User: How does this 73-residue minibinder sit on its target, a nucleoside diphosphate kinase from leotiomyceta?

Target: MADEQTFIAIKPDGVQRGLVGPIISRFEQRGYKLVAIKLTKPGAEHLKEHYADLKDKPFFAGLVEYMNSGPICAMVWQGRDAVKTGRTLLGATNPLVSAPGTIRGDFAIDVGRNVCHGSDSVENAKKEIALWFKAGEVVDWASENAKWIYEKP

Starting design: SKRALIREKAASKVMLRGVIRKFAGTEAALERVKNSGDYALIERLDARRRFLDREMEGIQPYIRLLYLKIMAQ

Predicted structure:
């Protein structure tokens, strides 16, 4: 439960807007543990693999082109319910219906500029983490503050 | 051509509106069945919701790309 991990990416629009720090802060303030982070330009072939389920859609090439347009901040966050709660912290995919206090509700307006991505299931989180990070890049470390976040570890 | 790009942008906007409508319908369906105990139906609807979500994520950057290409003509 507390070992659950999720993949969170800050898209090129979020990086260009200087939202890396604010987004990290939202996850840390909630009590999640950062276990991997990198700023990267992964390249078109990597992005095609990440979006492979959309490969037959007419927008696929443009999506890859856009996501390849600048750096992406890729992260892994760990903690109880990280996948579902991580997406709650991000807010709805359409920022105009995202609640105030969510990342998208506070920082985004348009669906195509929704600043971030979060894994939609535990199964997909594992696939995305493995795609974006090598095993040694995900750090196993113990937070000294766990007893202040979790009543029963 | 510029004219072809304009037509493709218009078609893509129609597609986006359709996906938004399908997403809202799928969320309403999930709300109706959330306590039904039909976990197979719930998972199928959630998978559809997730895929529609990914479609919305992809269509908007494409529309913007088409806009930029039109303006570059």
């Amino acid at each position: 439960m507390a070992d659950e991990q999720t993949f969170i990416a800050i898209k090129p629009d979020g990086v260009q807007r200087g939202l890396v720090g604010p987004i990290i802060s939202r996850f840390e303030q909630r009590g999640y543990k950062l276990v991997a982070i990198k700023l990267t330009k992964p390249g078109a072939e990597h992005l095609k693999e990440h979006y492979a389920d959309l490969k037959d859609k007419p927008f696929f090439a443009g999506l890859v082109e856009y996501m390849n347009s600048g750096p992406i901040c890729a992260m892994v966050w760990q903690g109880r319910d990280a996948v579902k709660t991580g997406r709650t912290l991000l807010g709805a995919t359409n920022p105009l219906v995202s609640a105030p206090g969510t990342i998208r509700g506070d920082f985004a307006i348009d669906v195509g500029r929704n600043v971030c991505h979060g894994s939609d299931s535990v199964e997909n989180a594992k696939k995305e983490i493995a795609l974006w990070f090598k095993a040694g890049e995900v750090v196993d470390w113990a937070s000294e503050n766990a007893k202040w976040i979790y009543e029963k570890p | 051509s510029k004219r072809a790009l304009i037509r493709e942008k218009a078609a893509s906007k129609v597609m986006l509106r359709g996906v938004i409508r399908k997403f809202a319908g799928t969320e309403a369906a999930l709300e109706r069945v959330k306590n039904s105990g039909d976990y197979a139906l719930i998972e199928r609807l959630d998978a559809r919701r997730r895929f529609l979500d990914r479609e919305m994520e992809g269509i908007q950057p494409y529309i913007r790309l088409l806009y930029l290409k039109i303006m570059a003509q």

Advisor: Every structure and binding outcome here comes from computation, not experiment. The binder engages mainly through its second helix. Its Phe51 lies against target Leu54 and Lys57, while its Ile59 and Tyr62, with Met15 from the first helix, gather around target Phe59. Further along, its Pro61 meets target Leu63 and Tyr66.

Charged pairs border these greasy contacts: binder Asp53, Arg54, Glu55 and Glu57 form salt bridges with target Arg87, Asp53, Lys57 and Lys11, respectively. This design is the initial running best.

User: What happens with M15V/R54G?

Advisor: It ranks worse. Binder Met15 normally touches target Pro58 and Phe59, and Arg54 adds a hydrogen bond to the target His50 backbone alongside its salt bridge. Valine is shorter and glycine has no side chain, so lost reach is a plausible cause, but the variant cannot be placed reliably on the target.

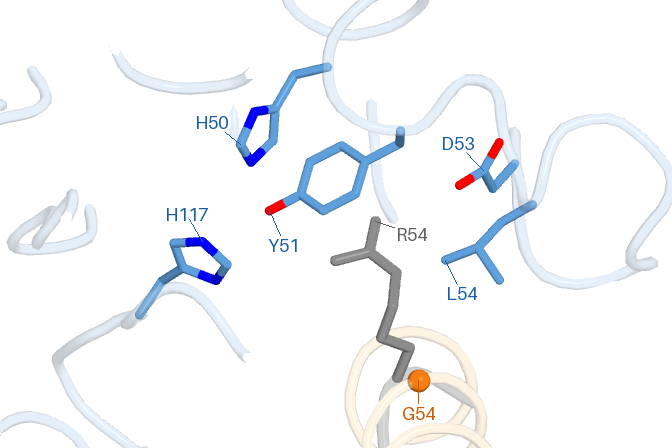
R54G near target His50, Asp53 and Leu54, with the old side chain gray, the new one orange and target residues blue. Here and below, any dashes link polar atoms that lie close in one sampled model; the text goes by what most predictions agree on, which may be fewer bonds.

User: And R54E/E55L?

Advisor: Predicted binding is reduced. Glutamate would put a negative charge near target Asp53, and leucine cannot keep the salt bridge to target Lys57. With no dependable model of the complex, that explanation is only an inference.

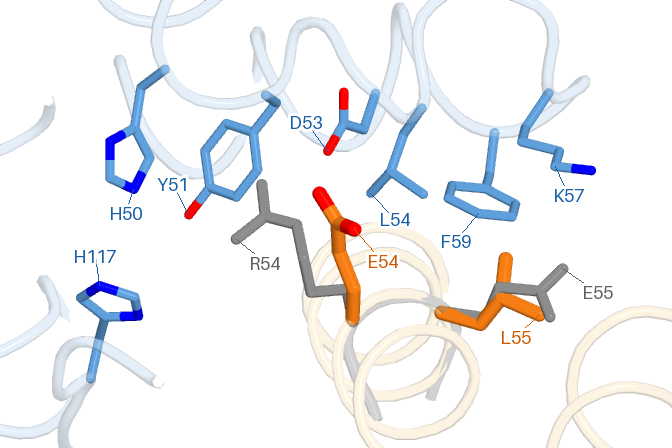
R54E/E55L beside target Asp53, Lys57 and Phe59.

User: How does F51M/I59A fare?

Advisor: It is expected to be a weaker binder. The replacements remove the ring lying against target Leu54 and Lys57 and shorten a side chain touching target Phe59. Hydrophobic contact probably shrinks, though the new arrangement is uncertain.

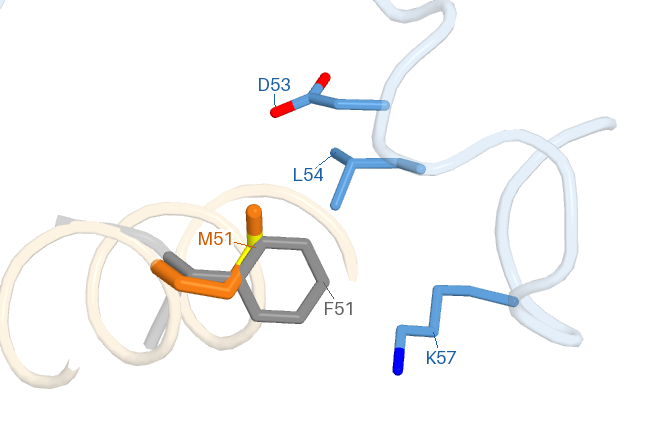
F51M with target Asp53, Leu54 and Lys57.

User: What about R54F/Y62R?

Advisor: This step ranks worse. Phenylalanine cannot pair with target Asp53, and arginine brings a charge where tyrosine rests on target Phe59. Either could hurt, but the prediction yields no trustworthy geometry.

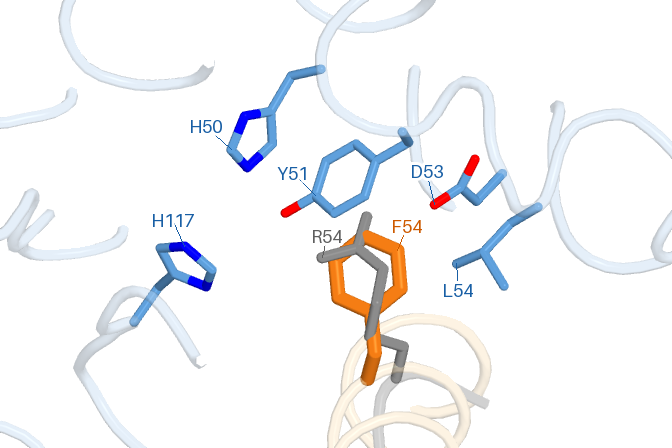
R54F among target His50, Tyr51, Asp53 and Leu54.

User: What does R50M/G58A do?

Advisor: It is predicted to bind more weakly, so the starting design remains the running best. There, binder Arg50 lies against target Asp120, and Gly58 only grazes target Phe59 and Leu63. The variant's placement is too uncertain to show what either replacement does.

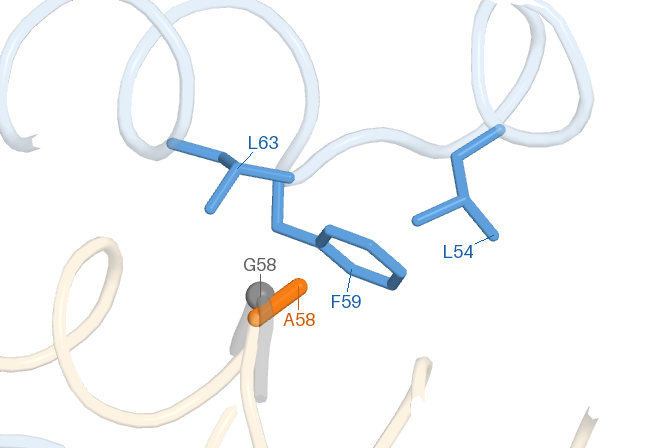
G58A facing target Leu54, Phe59 and Leu63.

User: And N35H/R50H?

Advisor: It ranks far better and becomes the running best. Binder His50 hydrogen-bonds to target Asp120, which arginine simply rested against. Elsewhere, binder Ile20 reaches target Asn94, and binder Glu57 and Gln60 gain hydrogen bonds to target His117 and the Thr93 backbone, although some packing around target Asp53, Leu54 and Pro58 disappears.

The new polar contacts may explain the gain. Binder position 35, in a loop, makes no lasting target contact before or after, but its contribution cannot be excluded.

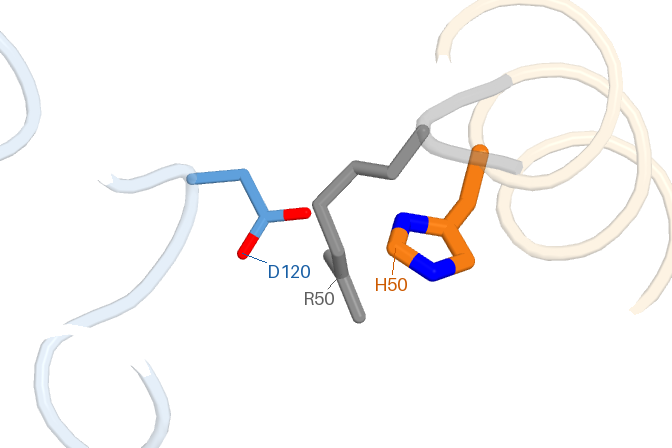
R50H next to target Asp120.

User: From there, what about H50R/E55M?

Advisor: The modelled interface deteriorates. Binder Arg50 gives up the hydrogen bond to target Asp120, while Met55 trades a salt bridge with target Lys57 for packing against Lys57 and Phe59. Losing both polar links may outweigh the added contact.

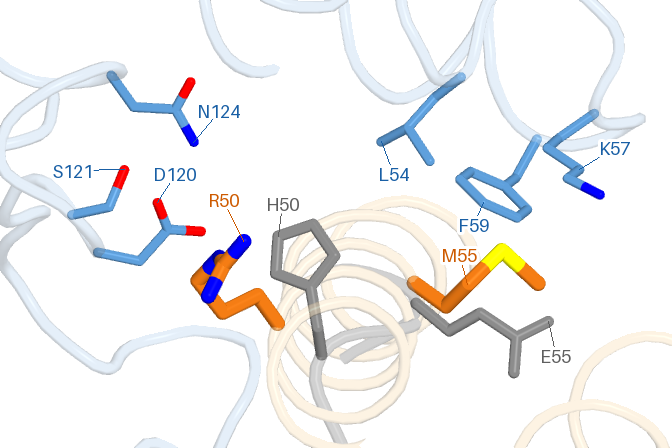
H50R/E55M with target Lys57, Phe59 and Asp120.

User: How does V14E/I20Q, in the first helix, turn out?

Advisor: It ranks far worse. Binder Ile20 sits against target Asn94, which glutamine hardly reaches, and binder position 14 has no persistent target contact in either form. The contacts alone do not explain so large a drop. Making these hydrophobic positions polar might disturb the binder's own packing.

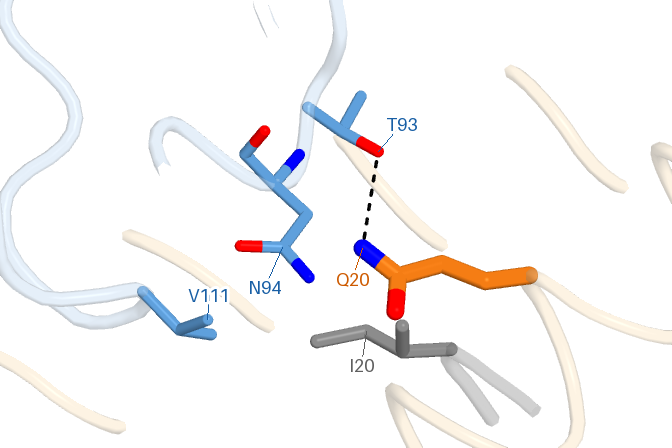
I20Q near target Thr93, Asn94 and Val111.

User: What happens with E55M/P61D?

Advisor: Predicted binding is improved, and both replacements join the running best. Binder Asp61 keeps proline's contacts with target Leu63 and Tyr66 and adds a salt bridge to target Lys11. Met55 again exchanges its salt bridge for packing on target Lys57 and Phe59, and binder His50 loses its hydrogen bond to target Asp120.

A second carboxylate beside Lys11 is an appealing explanation, although this step does not separate the replacements.

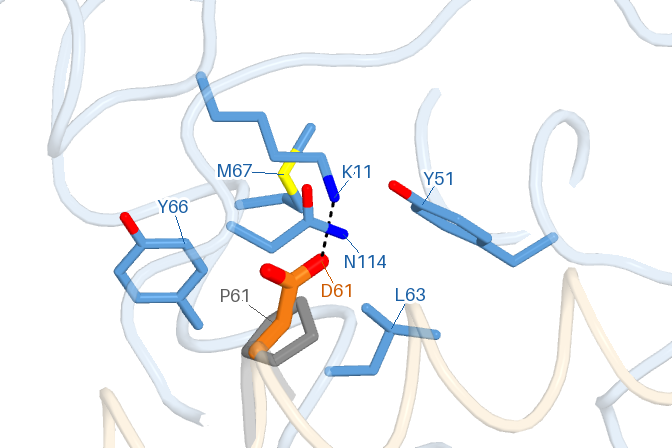
P61D among target Lys11, Leu63 and Tyr66.

User: And I59F/Y62I?

Advisor: It is predicted to bind far more weakly. Both new side chains still touch target Phe59, and Ile62 keeps the contact with target Gly62, but binder Met15 loses its hold on that ring. Such similar contacts leave the size of the loss unexplained; perhaps swapping aromatic and branched shapes spoils the fit.

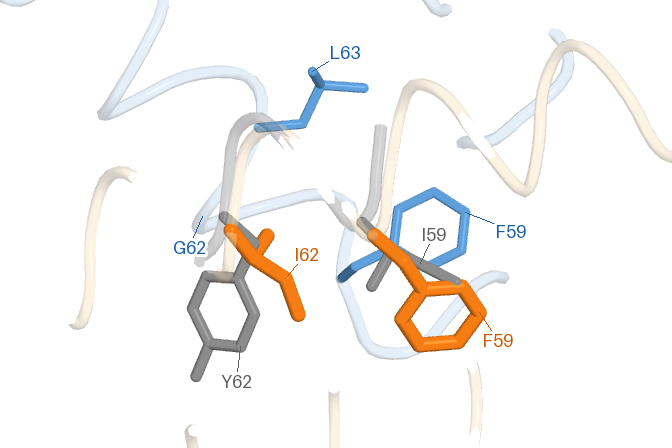
I59F/Y62I around target Phe59, Gly62 and Leu63.

User: What does M55D/R64E do?

Advisor: It ranks worse. Binder Asp55 forms a salt bridge with target Lys57 but lacks methionine's packing on target Phe59. Glu64 turns a like-charge encounter with target Arg113 into a salt bridge, yet lands near the negative target Asp13. The new pairs apparently fail to offset that repulsion and the lost packing.

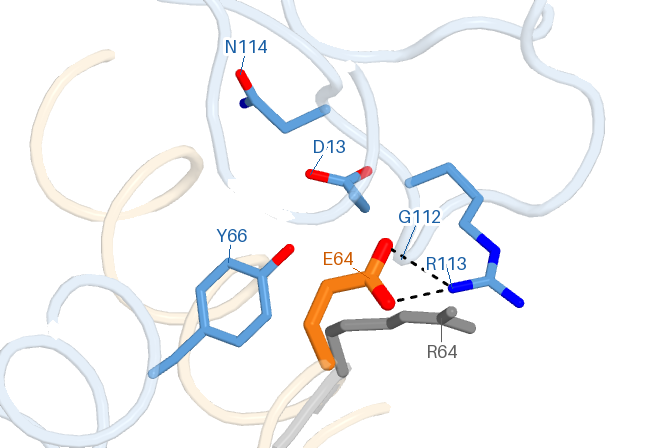
R64E with target Asp13, Tyr66 and Arg113.

User: How about R54I/M55I?

Advisor: Predicted binding is reduced. Binder Ile55 touches target Lys57 and Phe59, as methionine does, while Ile54 leans on target Leu54 instead of pairing with target Asp53. The missing salt bridge is a likely cost, though branching at position 55 could also matter.

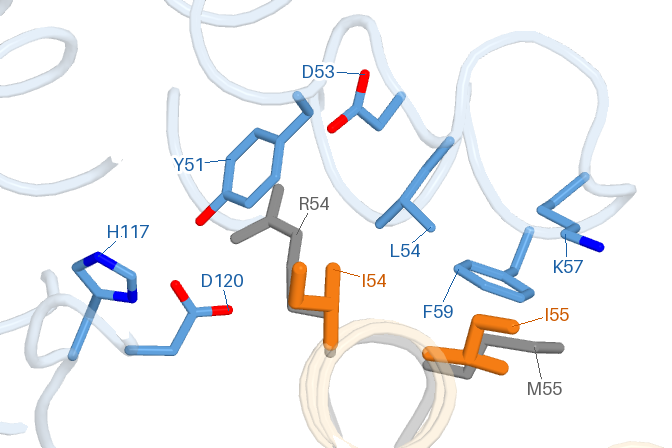
R54I/M55I beside target Asp53, Leu54, Lys57 and Phe59.

User: And H50Y/L65W?

Advisor: Predicted binding is essentially unchanged, so the running best stays. Binder Tyr50 rests on target Asp120 like histidine. Trp65 keeps leucine's contacts with target Gly62, Glu65 and Tyr66, reaches Ser69 and hydrogen-bonds to Glu65. However, binder Lys69 loses its salt bridge to that same glutamate, so the effects may cancel.

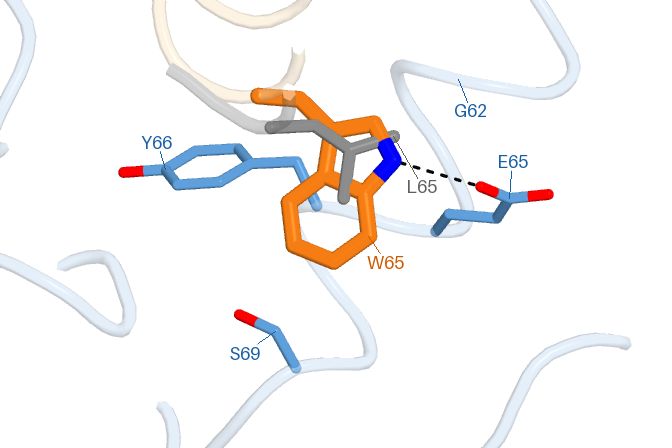
L65W against target Gly62, Glu65, Tyr66 and Ser69.

User: What comes of R54Y/G58I?

Advisor: The modelled interface deteriorates. Where glycine makes little contact, binder Ile58 meets target Tyr51, Leu54, Phe59 and Leu63. But Tyr54 exchanges the salt bridge with target Asp53 for contact with Leu54, and binder Met15 and Phe51 lose packing. Isoleucine may crowd its neighbours, or the lost charge pair may dominate.

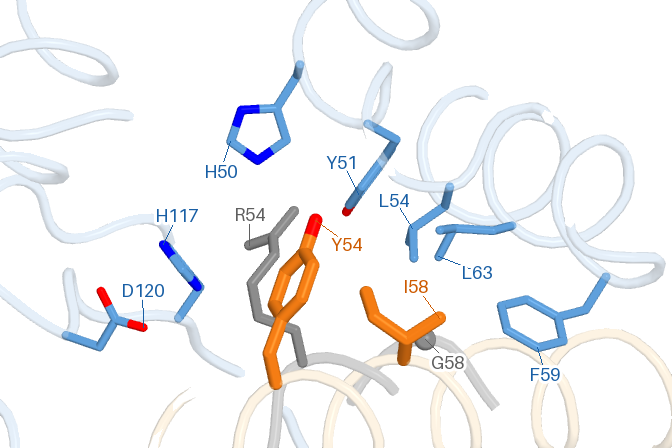
R54Y/G58I among target Tyr51, Leu54, Phe59 and Leu63.

User: What about M55P/E57A?

Advisor: A weaker binder is expected. Binder Ala57 gains a backbone hydrogen bond to target Asn114 but forfeits glutamate's salt bridge to target Lys11 and hydrogen bond to His117. Pro55 keeps contact with target Phe59 and shifts from Lys57 to Leu54, while binder Phe51 loses both of those partners. Proline may also distort the helix.

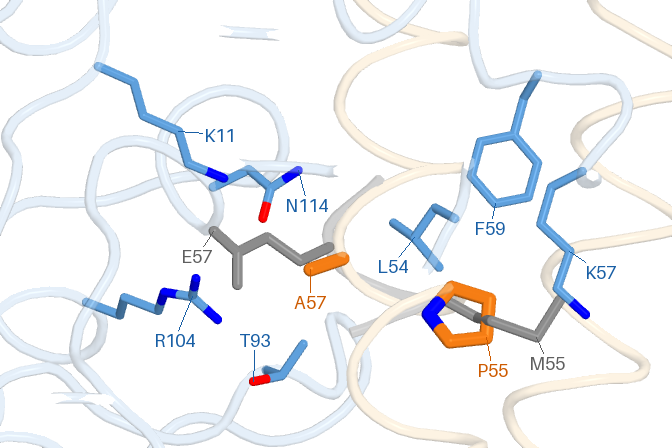
M55P/E57A with target Lys11, Leu54, Phe59 and Asn114.

User: How does M56I/I59S fare?

Advisor: It ranks worse. Binder Ile56 settles against target Thr93, which methionine only brushes, but Ser59 scarcely reaches target Phe59. A small polar side chain probably covers that ring less well than isoleucine does.

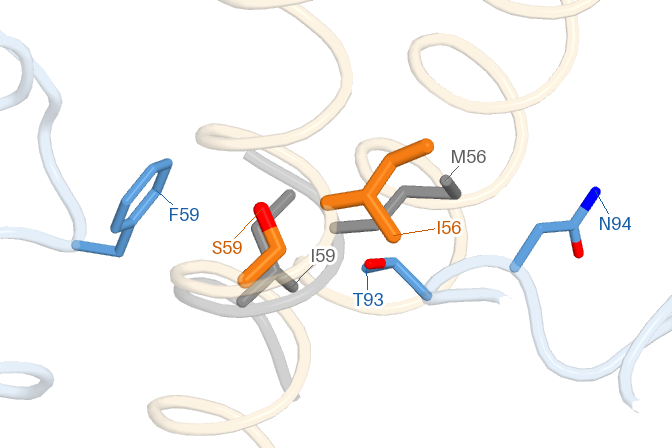
M56I/I59S near target Phe59, Thr93 and Asn94.

User: And H50R/G58A?

Advisor: It is predicted to bind more tightly and becomes the running best. Binder Ala58 sets its methyl group against target Phe59 and Leu63, while Arg50, like histidine, lies against target Asp120. Binder Glu57 also gains a salt bridge to target Arg104, and Arg64 meets target Asp13.

Alanine plausibly fills a small gap and steadies the helix. Still, both replacements appeared earlier in pairs that ranked worse, so their partners or surroundings seem to matter.

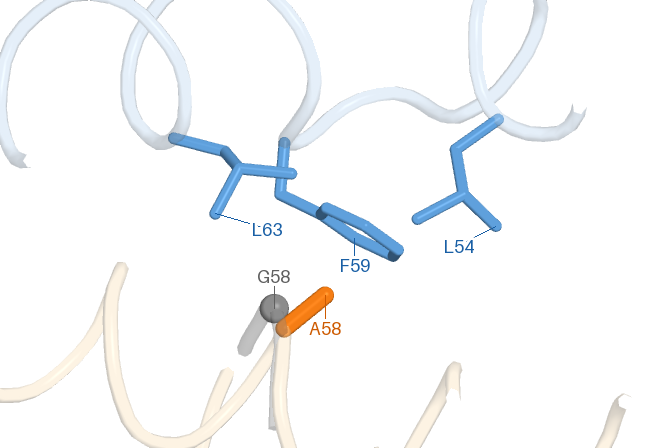
G58A beside target Leu54, Phe59 and Leu63.

User: Which design is best overall?

Advisor: The one carrying N35H/E55M/G58A/P61D, with position 50 back to arginine. It ranks far better than the start, and its interface is predicted with confidence.

Final design: SKRALIREKAASKVMLRGVIRKFAGTEAALERVKHSGDYALIERLDARRRFLDRMMEAIQDYIRLLYLKIMAQ

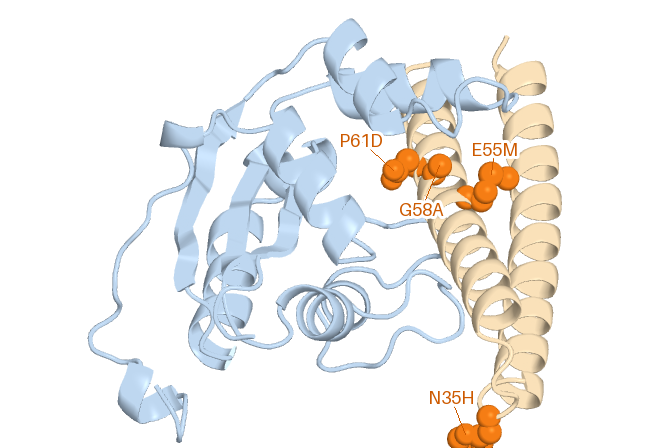
The whole final complex, with the target pale blue, the binder pale orange and side chains that differ from the start as orange spheres.

User: What does this target want from a binder?

Advisor: The predictions favor a helix that fits closely around target Phe59 and nearby Leu54 and Leu63. On the binder, that means aromatic Phe51 and Tyr62, flexible hydrophobic Met55, small Ala58 and branched Ile59. From the first helix, Met15 adds cover for Phe59, and Ile20 rests on target Asn94 and Pro95.

Around that patch, they favor complementary charges: binder Asp53 for target Arg87, Glu57 for target Lys11 and Arg104, Asp61 for target Lys11, Arg54 for target Asp53, and Arg64 for target Asp13. Binder positions 50 and 65 appear more tolerant.

Because the replacements come in pairs, individual preferences remain inferences. The predictions argue against removing binder Arg54 or Glu57, making positions 14 and 20 polar, shrinking Ile59, swapping the shapes at 59 and 62, or putting proline at 55. They favor added contacts that leave the neighbouring packing and charge pairs largely intact.